# Minibinder variants against a predicted kinase from Alphaproteobacteria

The target is a predicted kinase from Alphaproteobacteria.

Target sequence: MGYLGGPQILLASEPSNADPAHVTTLYLLCGKIAAGKSTLARRLAVRPATLLISEDHWMSNLFLDELHTIGDYADLSARLRAAMGPHVVDILRTGLSVVLDFPANTVEYRNWMRSLVDQARVAHELHFLDVPDMICKQRLRERNANGKHPFEVSEAVYDLFTSYFVPPGPTEDFNVVVHAAGIQQSEV

Starting binder sequence: MSERFRGLSRAERRRLIDEGFFKYAKELSAEGVGFSDAVQQMLALLEKSRNLSPDRQLRLIDAIEEALEDPEGFARLLDELVREIR

Folding the sequences together gives this model.
């Protein structure tokens, strides 16, 4: 090892420059029913210095016995987002990355998420699970065949639900990462 | 069935549809579909159902209660809901 060492300087209490090998990033996910968003969210959260924040987890732990209607969920999830939005910005400003596992299937929801990126001034990736309908339908059929049945998601119901899905558009200004075959490809 | 729901107010019909859609979102979550995603989809349908005639709202309520035995009928009524509102 042939270099001249300078004196070691004790670390200051304040963070200096960001590590150039680490880029604080907000990870967002969108995709159709059964596309594999939760699985991808968990894989992304394995990355160093990365936290997973799941709307389902927070809603179920905070409000388990209070949720009886779509209206209940809409009201309480809006309150959760109002609290969590600023908190996510604060977390990102510490240099930790966040996987935000919240619904992002509409332009309005993505506009809210865009505002978090802008406030935190961090990098972002919108992971779009662009899975062919045939694969999503096959996944639903496998669930239906294996489960004790009170509800069945038929192809007609799948088509109805996906008619409300709005894929990310070029004017939305996201850095989009496309997963055309879904989460089970080796794409990490 | 018609006798059970005779005389329901507009608010009572909306509440029954809302509760039914919530049940469906819970079933999707039990099958591994993200609960937040399912609710987001059902919220859009719930808002559109407010524009259905009272008779169609009652048929939707019946279909929700019978969805276990007639999933294709339920899907058809949901599909009619989307088309009628577009």

All structures and effects on binding described here are computed predictions, not measurements.

## 1. p.Gly32Asp

Predicted affinity for the target after p.Gly32Asp: about unchanged. The binder's loop glycine only grazes target Arg143. Aspartate forms a salt bridge with that arginine and a backbone hydrogen bond with target Ala34. The cost of desolvating a charge or restricting the loop may offset these gains. The starting design remains the reference.

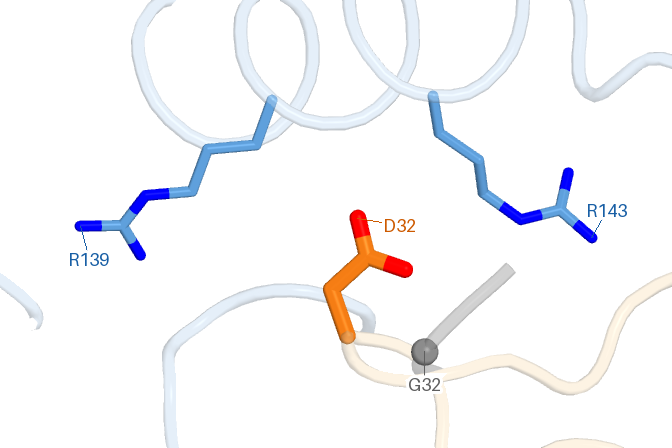
Binder p.Gly32Asp beside target Arg139 and Arg143, with the old residue in gray, the new side chain in orange and target residues in blue. Each close-up shows one of several predicted models, with close polar atoms joined by dashes; the discussion ignores those that don't recur across predictions.

## 2. p.Phe22Lys

Taken on its own, p.Phe22Lys appears to strongly disfavor predicted binding. In binder helix 1, Phe22 lies against target Leu67, His68, Thr69 and Ile70. With lysine, the binder cannot be placed reliably. A flexible, charged chain is probably a poor substitute for the broad nonpolar ring. The reference keeps Phe22.

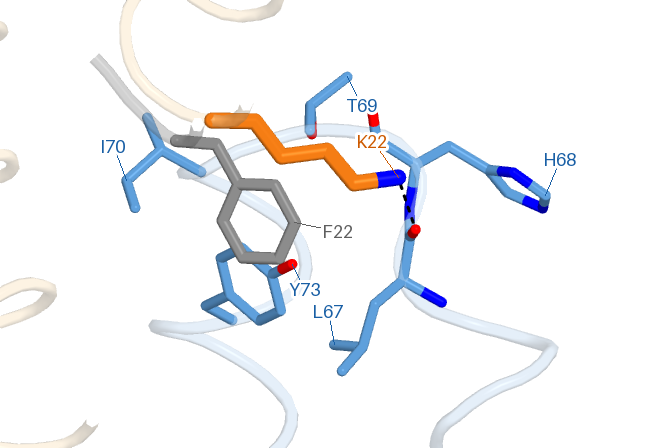
Binder p.Phe22Lys with target Leu67, His68, Thr69, Ile70 and Tyr73.

## 3. p.Leu43Val

When it comes to p.Leu43Val, modelled binding stays about where it was. Leu43, in binder helix 2, meets target Ile70 and Ala74, whereas the shorter valine hardly reaches Ile70. Elsewhere, binder Phe22 gains target Tyr73, while contacts with target Pro150 and Val153 lapse. Leucine's full reach seems dispensable here, but the replacement is not adopted.

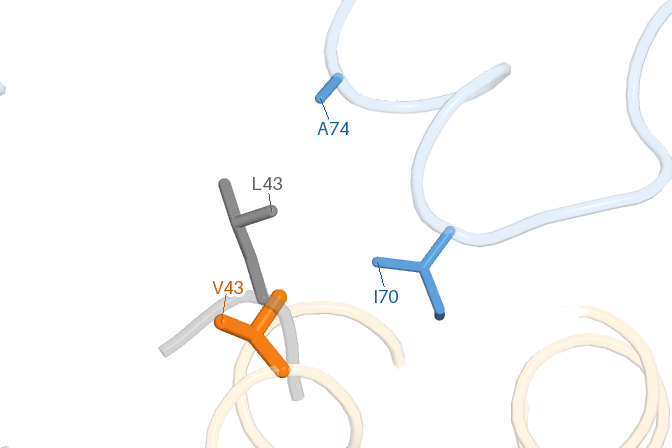
Binder p.Leu43Val near target Ile70 and Ala74.

## 4. p.Phe22Ser, p.Gly32Asp and p.Leu68Val

Introducing p.Phe22Ser, p.Gly32Asp and p.Leu68Val into the binder greatly lowers its predicted affinity. Serine removes the ring covering target Leu67 through Ile70, and valine shortens a helix 3 side chain that met target Pro150. The resulting complex is too uncertain to assign contacts. Since the loop aspartate was neutral alone, losing Phe22 is a plausible cause, though Val68 may contribute. None is kept.

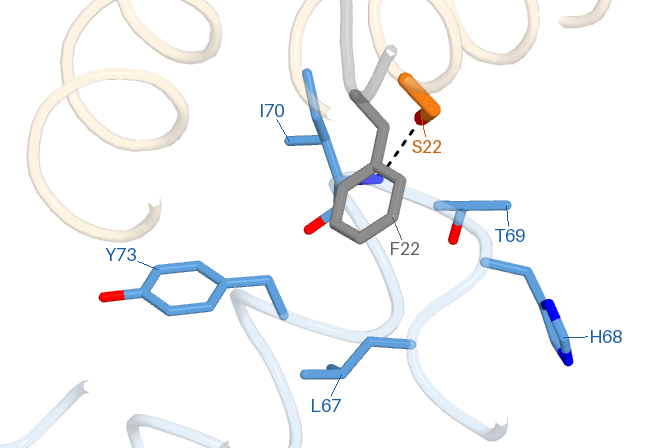
Binder p.Phe22Ser with target Leu67 through Ile70 and Tyr73.

## 5. p.Val39Met

Predicted outcome for p.Val39Met: a large gain of affinity. In binder helix 2, valine contacts target Ile70 and Tyr73, while methionine contacts Tyr73 alone. Its flexible, sulfur-containing chain may fit that aromatic ring better.

The benefit could also be indirect. Binder Glu31 gains target Phe151, binder Gly32 gains a backbone hydrogen bond to target Arg143, and binder Val33 takes over from Leu28 against target Val153. This variant becomes the reference.

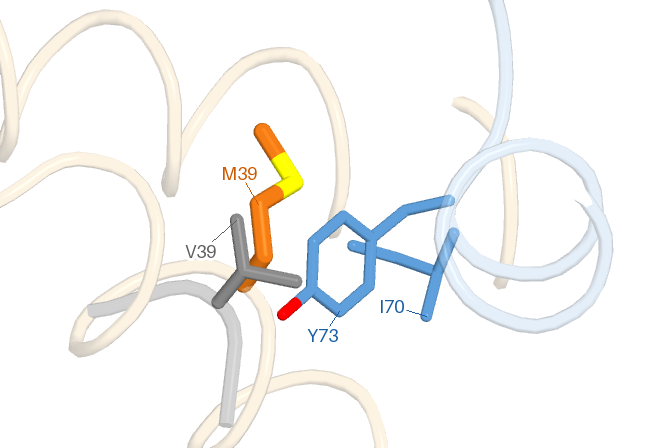
Binder p.Val39Met beside target Ile70 and Tyr73.

## 6. p.Phe22Ala, p.Tyr24Ile and p.Phe35Arg

Under p.Phe22Ala, p.Tyr24Ile and p.Phe35Arg, the interface is expected to become much weaker. In binder helix 1, Ala22 keeps target Thr69 and Ile70 but loses Leu67 and His68, and Ile24 gives up tyrosine's contact with target Phe151. In binder helix 2, Arg35 makes a backbone hydrogen bond to target Asp56 but lacks the packing against Leu67 and Tyr73. The binder also shifts position. Lost aromatic surface is a likely explanation, although the replacements cannot be separated. The reference stands.

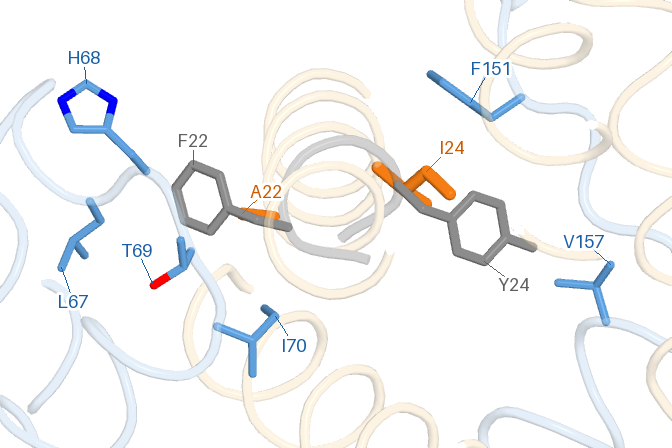
Binder p.Phe22Ala and p.Tyr24Ile with target Leu67 through Ile70, Phe151 and Val157.

## 7. p.Glu27Ser

Computed affinity after p.Glu27Ser: essentially unchanged. Glu27, in binder helix 1, rests against target Phe151, while serine finds no lasting partner. Contacts elsewhere with target Arg143, Val153 and Tyr73 also disappear, suggesting that these particular interactions contribute little. The reference retains glutamate.

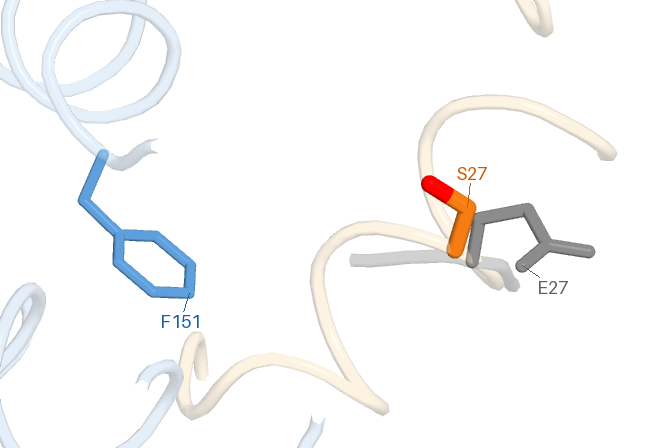
Binder p.Glu27Ser near target Phe151.

## 8. p.Ser36Asn

On its own, p.Ser36Asn appears to disfavor modelled binding. Ser36, in binder helix 2, hydrogen-bonds to target Glu55 and Asp56 and sits against Pro103. Asparagine preserves only the proline contact, and hydrogen bonds elsewhere to target Arg143 and Tyr73 are lost. A small hydroxyl probably fits this acidic site in a way the larger amide cannot. Serine stays.

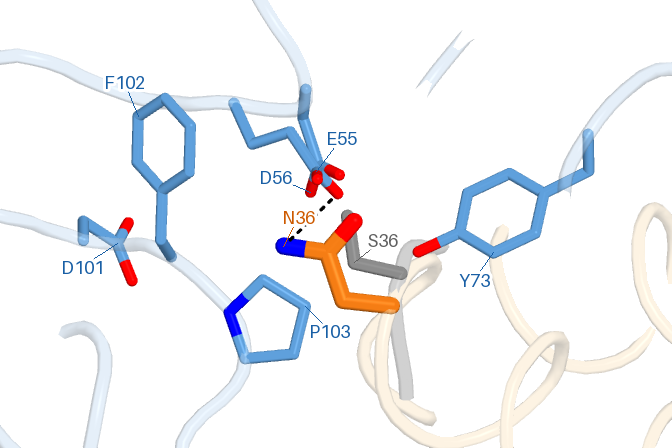
Binder p.Ser36Asn among target residues including Glu55, Asp56 and Pro103.

## 9. p.Gln41Val

As for p.Gln41Val, predicted binding gets better. Both side chains reach from binder helix 2 to target Phe161 and Tyr164, so new partners do not explain the gain. Valine may suit these rings because it avoids burying a polar amide. It joins Met39 in the reference.

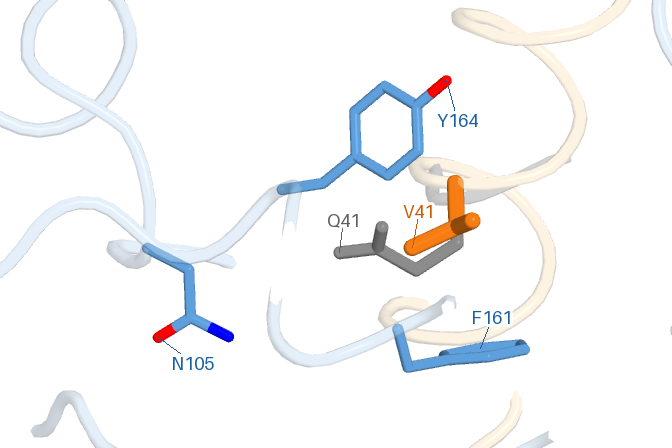
Binder p.Gln41Val with target Asn105, Phe161 and Tyr164.

## 10. p.Gln40Asn, p.Ala75Asn and p.Leu78Phe

Introducing p.Gln40Asn, p.Ala75Asn and p.Leu78Phe raises the binder's predicted affinity. In binder helix 2, Asn40 keeps glutamine's packing against target Pro103 and Tyr109, also lies against Tyr73, and hydrogen-bonds to both tyrosines. In binder helix 4, Asn75 trades alanine's packing against target Ala156 and Val157 for a hydrogen bond to the Ala156 backbone. Binder Phe78 loses leucine's contact with target Leu160 and only brushes Tyr164.

Well-placed amides could account for the gain, but no replacement is tested alone. All three enter the reference.

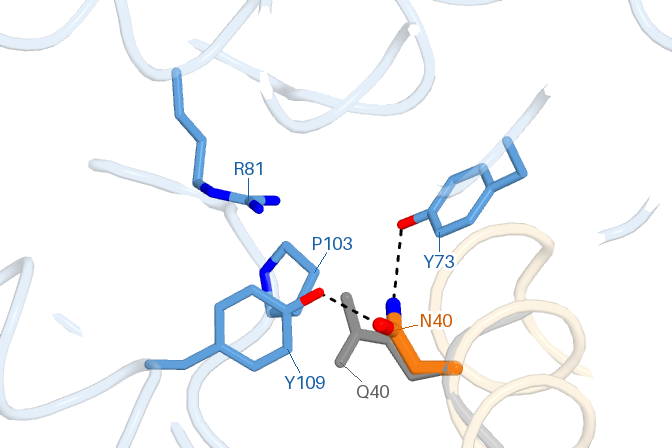
Binder p.Gln40Asn with target Tyr73, Arg81, Pro103 and Tyr109.

## 11. p.Asp18Asn, p.Leu43Val and p.Phe78Asn

Predicted outcome for p.Asp18Asn, p.Leu43Val and p.Phe78Asn: a large loss of affinity. In binder helix 1, Asn18 retains aspartate's packing against target Thr69 and Ile70 and its hydrogen bonds to the Ile70 and Gly71 backbone. Binder Val43 exchanges target Ala74 for Tyr73, and binder Asn78 meets target Ala156 and Val157 instead of skimming Tyr164.

These contacts do not explain the drop. Removing the charge at binder position 18 or placing a polar group at 78 may matter. The reference is unchanged.

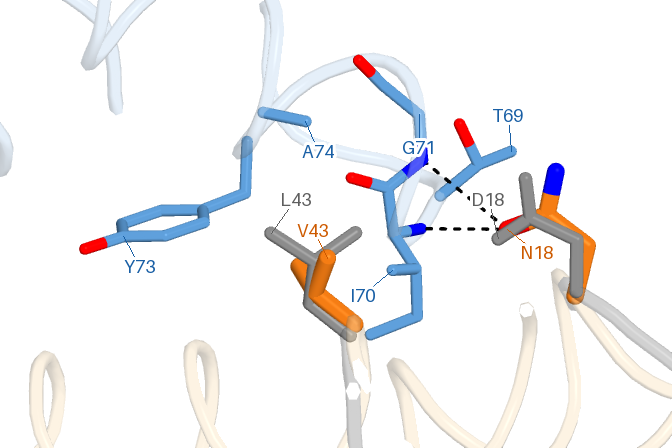
Binder p.Asp18Asn and p.Leu43Val with target Thr69, Ile70, Gly71, Tyr73 and Ala74.

## 12. p.Phe21Leu, p.Phe22Val and p.Glu72Leu

Under p.Phe21Leu, p.Phe22Val and p.Glu72Leu, the modelled interface becomes far weaker. In binder helix 1, Leu21 engages target Ile70 more than phenylalanine did, but Val22 no longer reaches target Leu67. Binder position 72, in helix 4, stays marginal, grazing target Glu152 in place of Ala156. Binder Asp18 also loses its hydrogen bond to target Gly71. The result fits a need for the Phe22 ring without isolating it. Nothing carries forward.

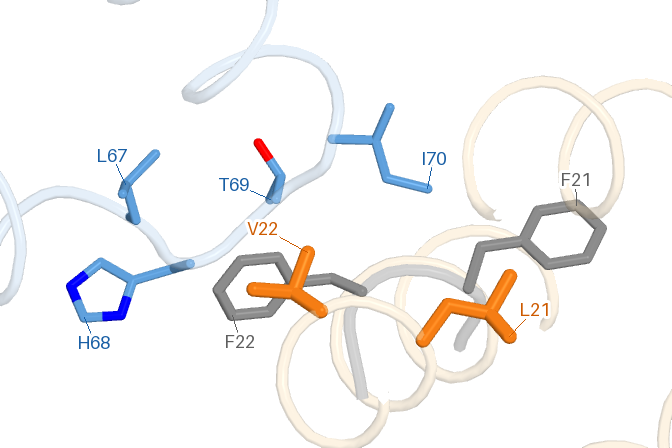
Binder p.Phe22Val and p.Phe21Leu beside target Leu67 through Ile70.

## 13. p.Leu45Met

Expected affinity after p.Leu45Met: about the same. From binder helix 2, either side chain covers target Leu160 and Tyr164, and binder Asn75 now touches that leucine too. This patch seems to accept either similarly sized hydrophobic residue. The reference keeps Leu45.

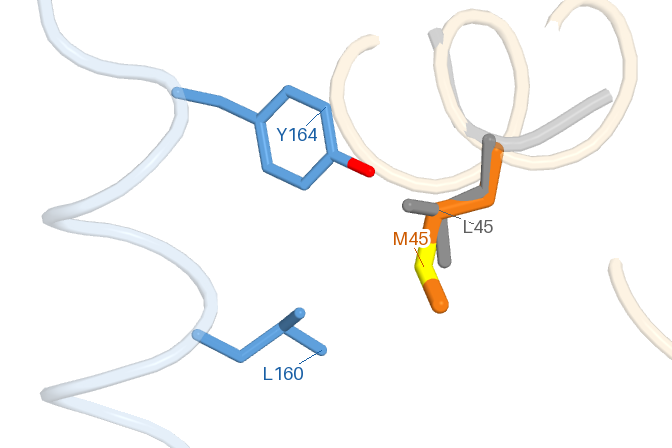
Binder p.Leu45Met with target Leu160 and Tyr164.

## 14. p.Asp18Ser

Taken alone, p.Asp18Ser appears to disfavor predicted binding. Serine still hydrogen-bonds to the backbone of target Ile70, but loses the bond to Gly71 and the packing against Thr69 and Ile70. Target Ile70 and Gly71 begin a helix, where exposed backbone NH groups generally favor a negative partner. A short, neutral serine probably caps this helix less well. The variant is set aside.

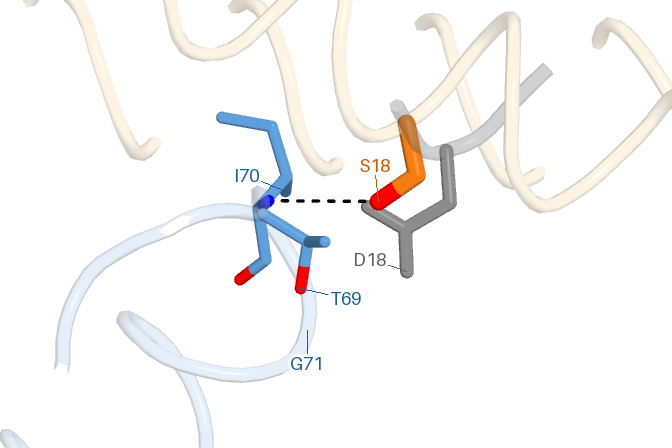
Binder p.Asp18Ser beside target Thr69, Ile70 and Gly71.

## 15. p.Asp18Gln

When it comes to p.Asp18Gln, computed binding gets much worse. Glutamine keeps the packing against target Thr69 and Ile70, hydrogen-bonds to Thr69 and the Gly71 backbone, and bonds backbone to backbone with Ile70. These contacts alone do not explain the loss. As with serine and asparagine, the missing charge is a possible cause, and the extra length may add strain. The reference stands.

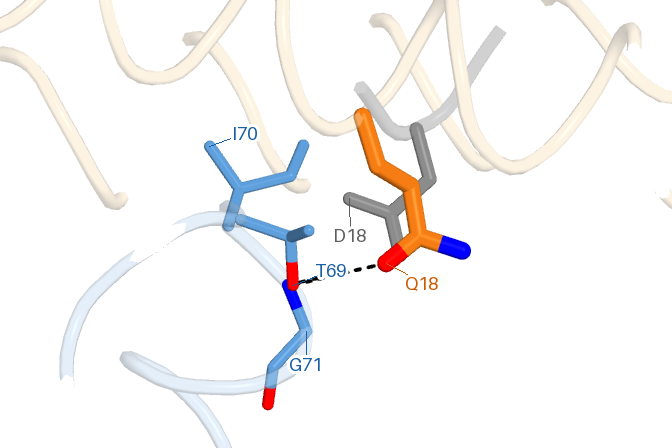
Binder p.Asp18Gln with target Thr69, Ile70 and Gly71.

## 16. p.Asp18Tyr

Introducing p.Asp18Tyr sharply lowers the binder's predicted affinity. Tyrosine leans on target Ile70 but loses Thr69 and the hydrogen bonds to the target backbone, and binder Leu46 also parts from target Ile70. The bulky, neutral ring seems unable to cap the helix as a carboxylate can. Aspartate is retained.

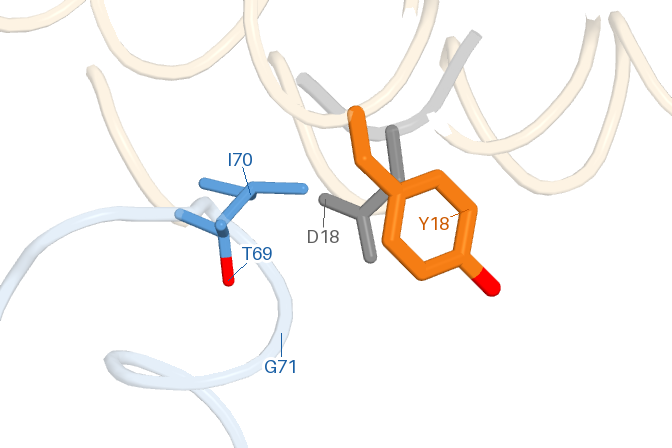
Binder p.Asp18Tyr near target Thr69, Ile70 and Gly71.

## The final design and what the predictions favor

The best design is variant 10, carrying p.Val39Met, p.Gln40Asn, p.Gln41Val, p.Ala75Asn and p.Leu78Phe. Its predicted binding is far better than that of the starting design, and its interface is modelled with confidence.

Final binder sequence: MSERFRGLSRAERRRLIDEGFFKYAKELSAEGVGFSDAMNVMLALLEKSRNLSPDRQLRLIDAIEEALEDPEGFNRLFDELVREIR

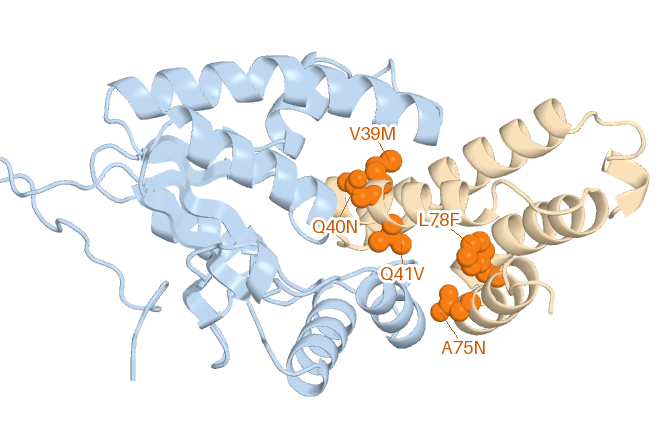
The whole final complex, with the target in pale blue, the binder in pale orange and side chains that differ from the start as orange spheres.

In binder helix 1, the predictions favor a short acidic side chain, Asp18, facing the backbone of target Ile70 and Gly71, and an aromatic ring, Phe22, across target Leu67 through Ile70.

In binder helix 2, they favor the small hydroxyl of Ser36 beside target Glu55 and Asp56, and the flexible, nonpolar Met39 against target Tyr73. The target patch of Leu160, Phe161 and Tyr164 suits hydrophobic partners, with valine at binder position 41 and leucine or methionine at 45. The binder's hydrogen-bonding Asn40 and Asn75 are supported only as a set with Phe78.

The predictions argue against neutral replacements for binder Asp18, removing the ring at position 22, and putting an amide at 36. Extra contacts alone are a poor guide: an added salt bridge to target Arg143 brings no predicted benefit, whereas a nonpolar side chain at binder position 41 improves predicted binding with the same partners.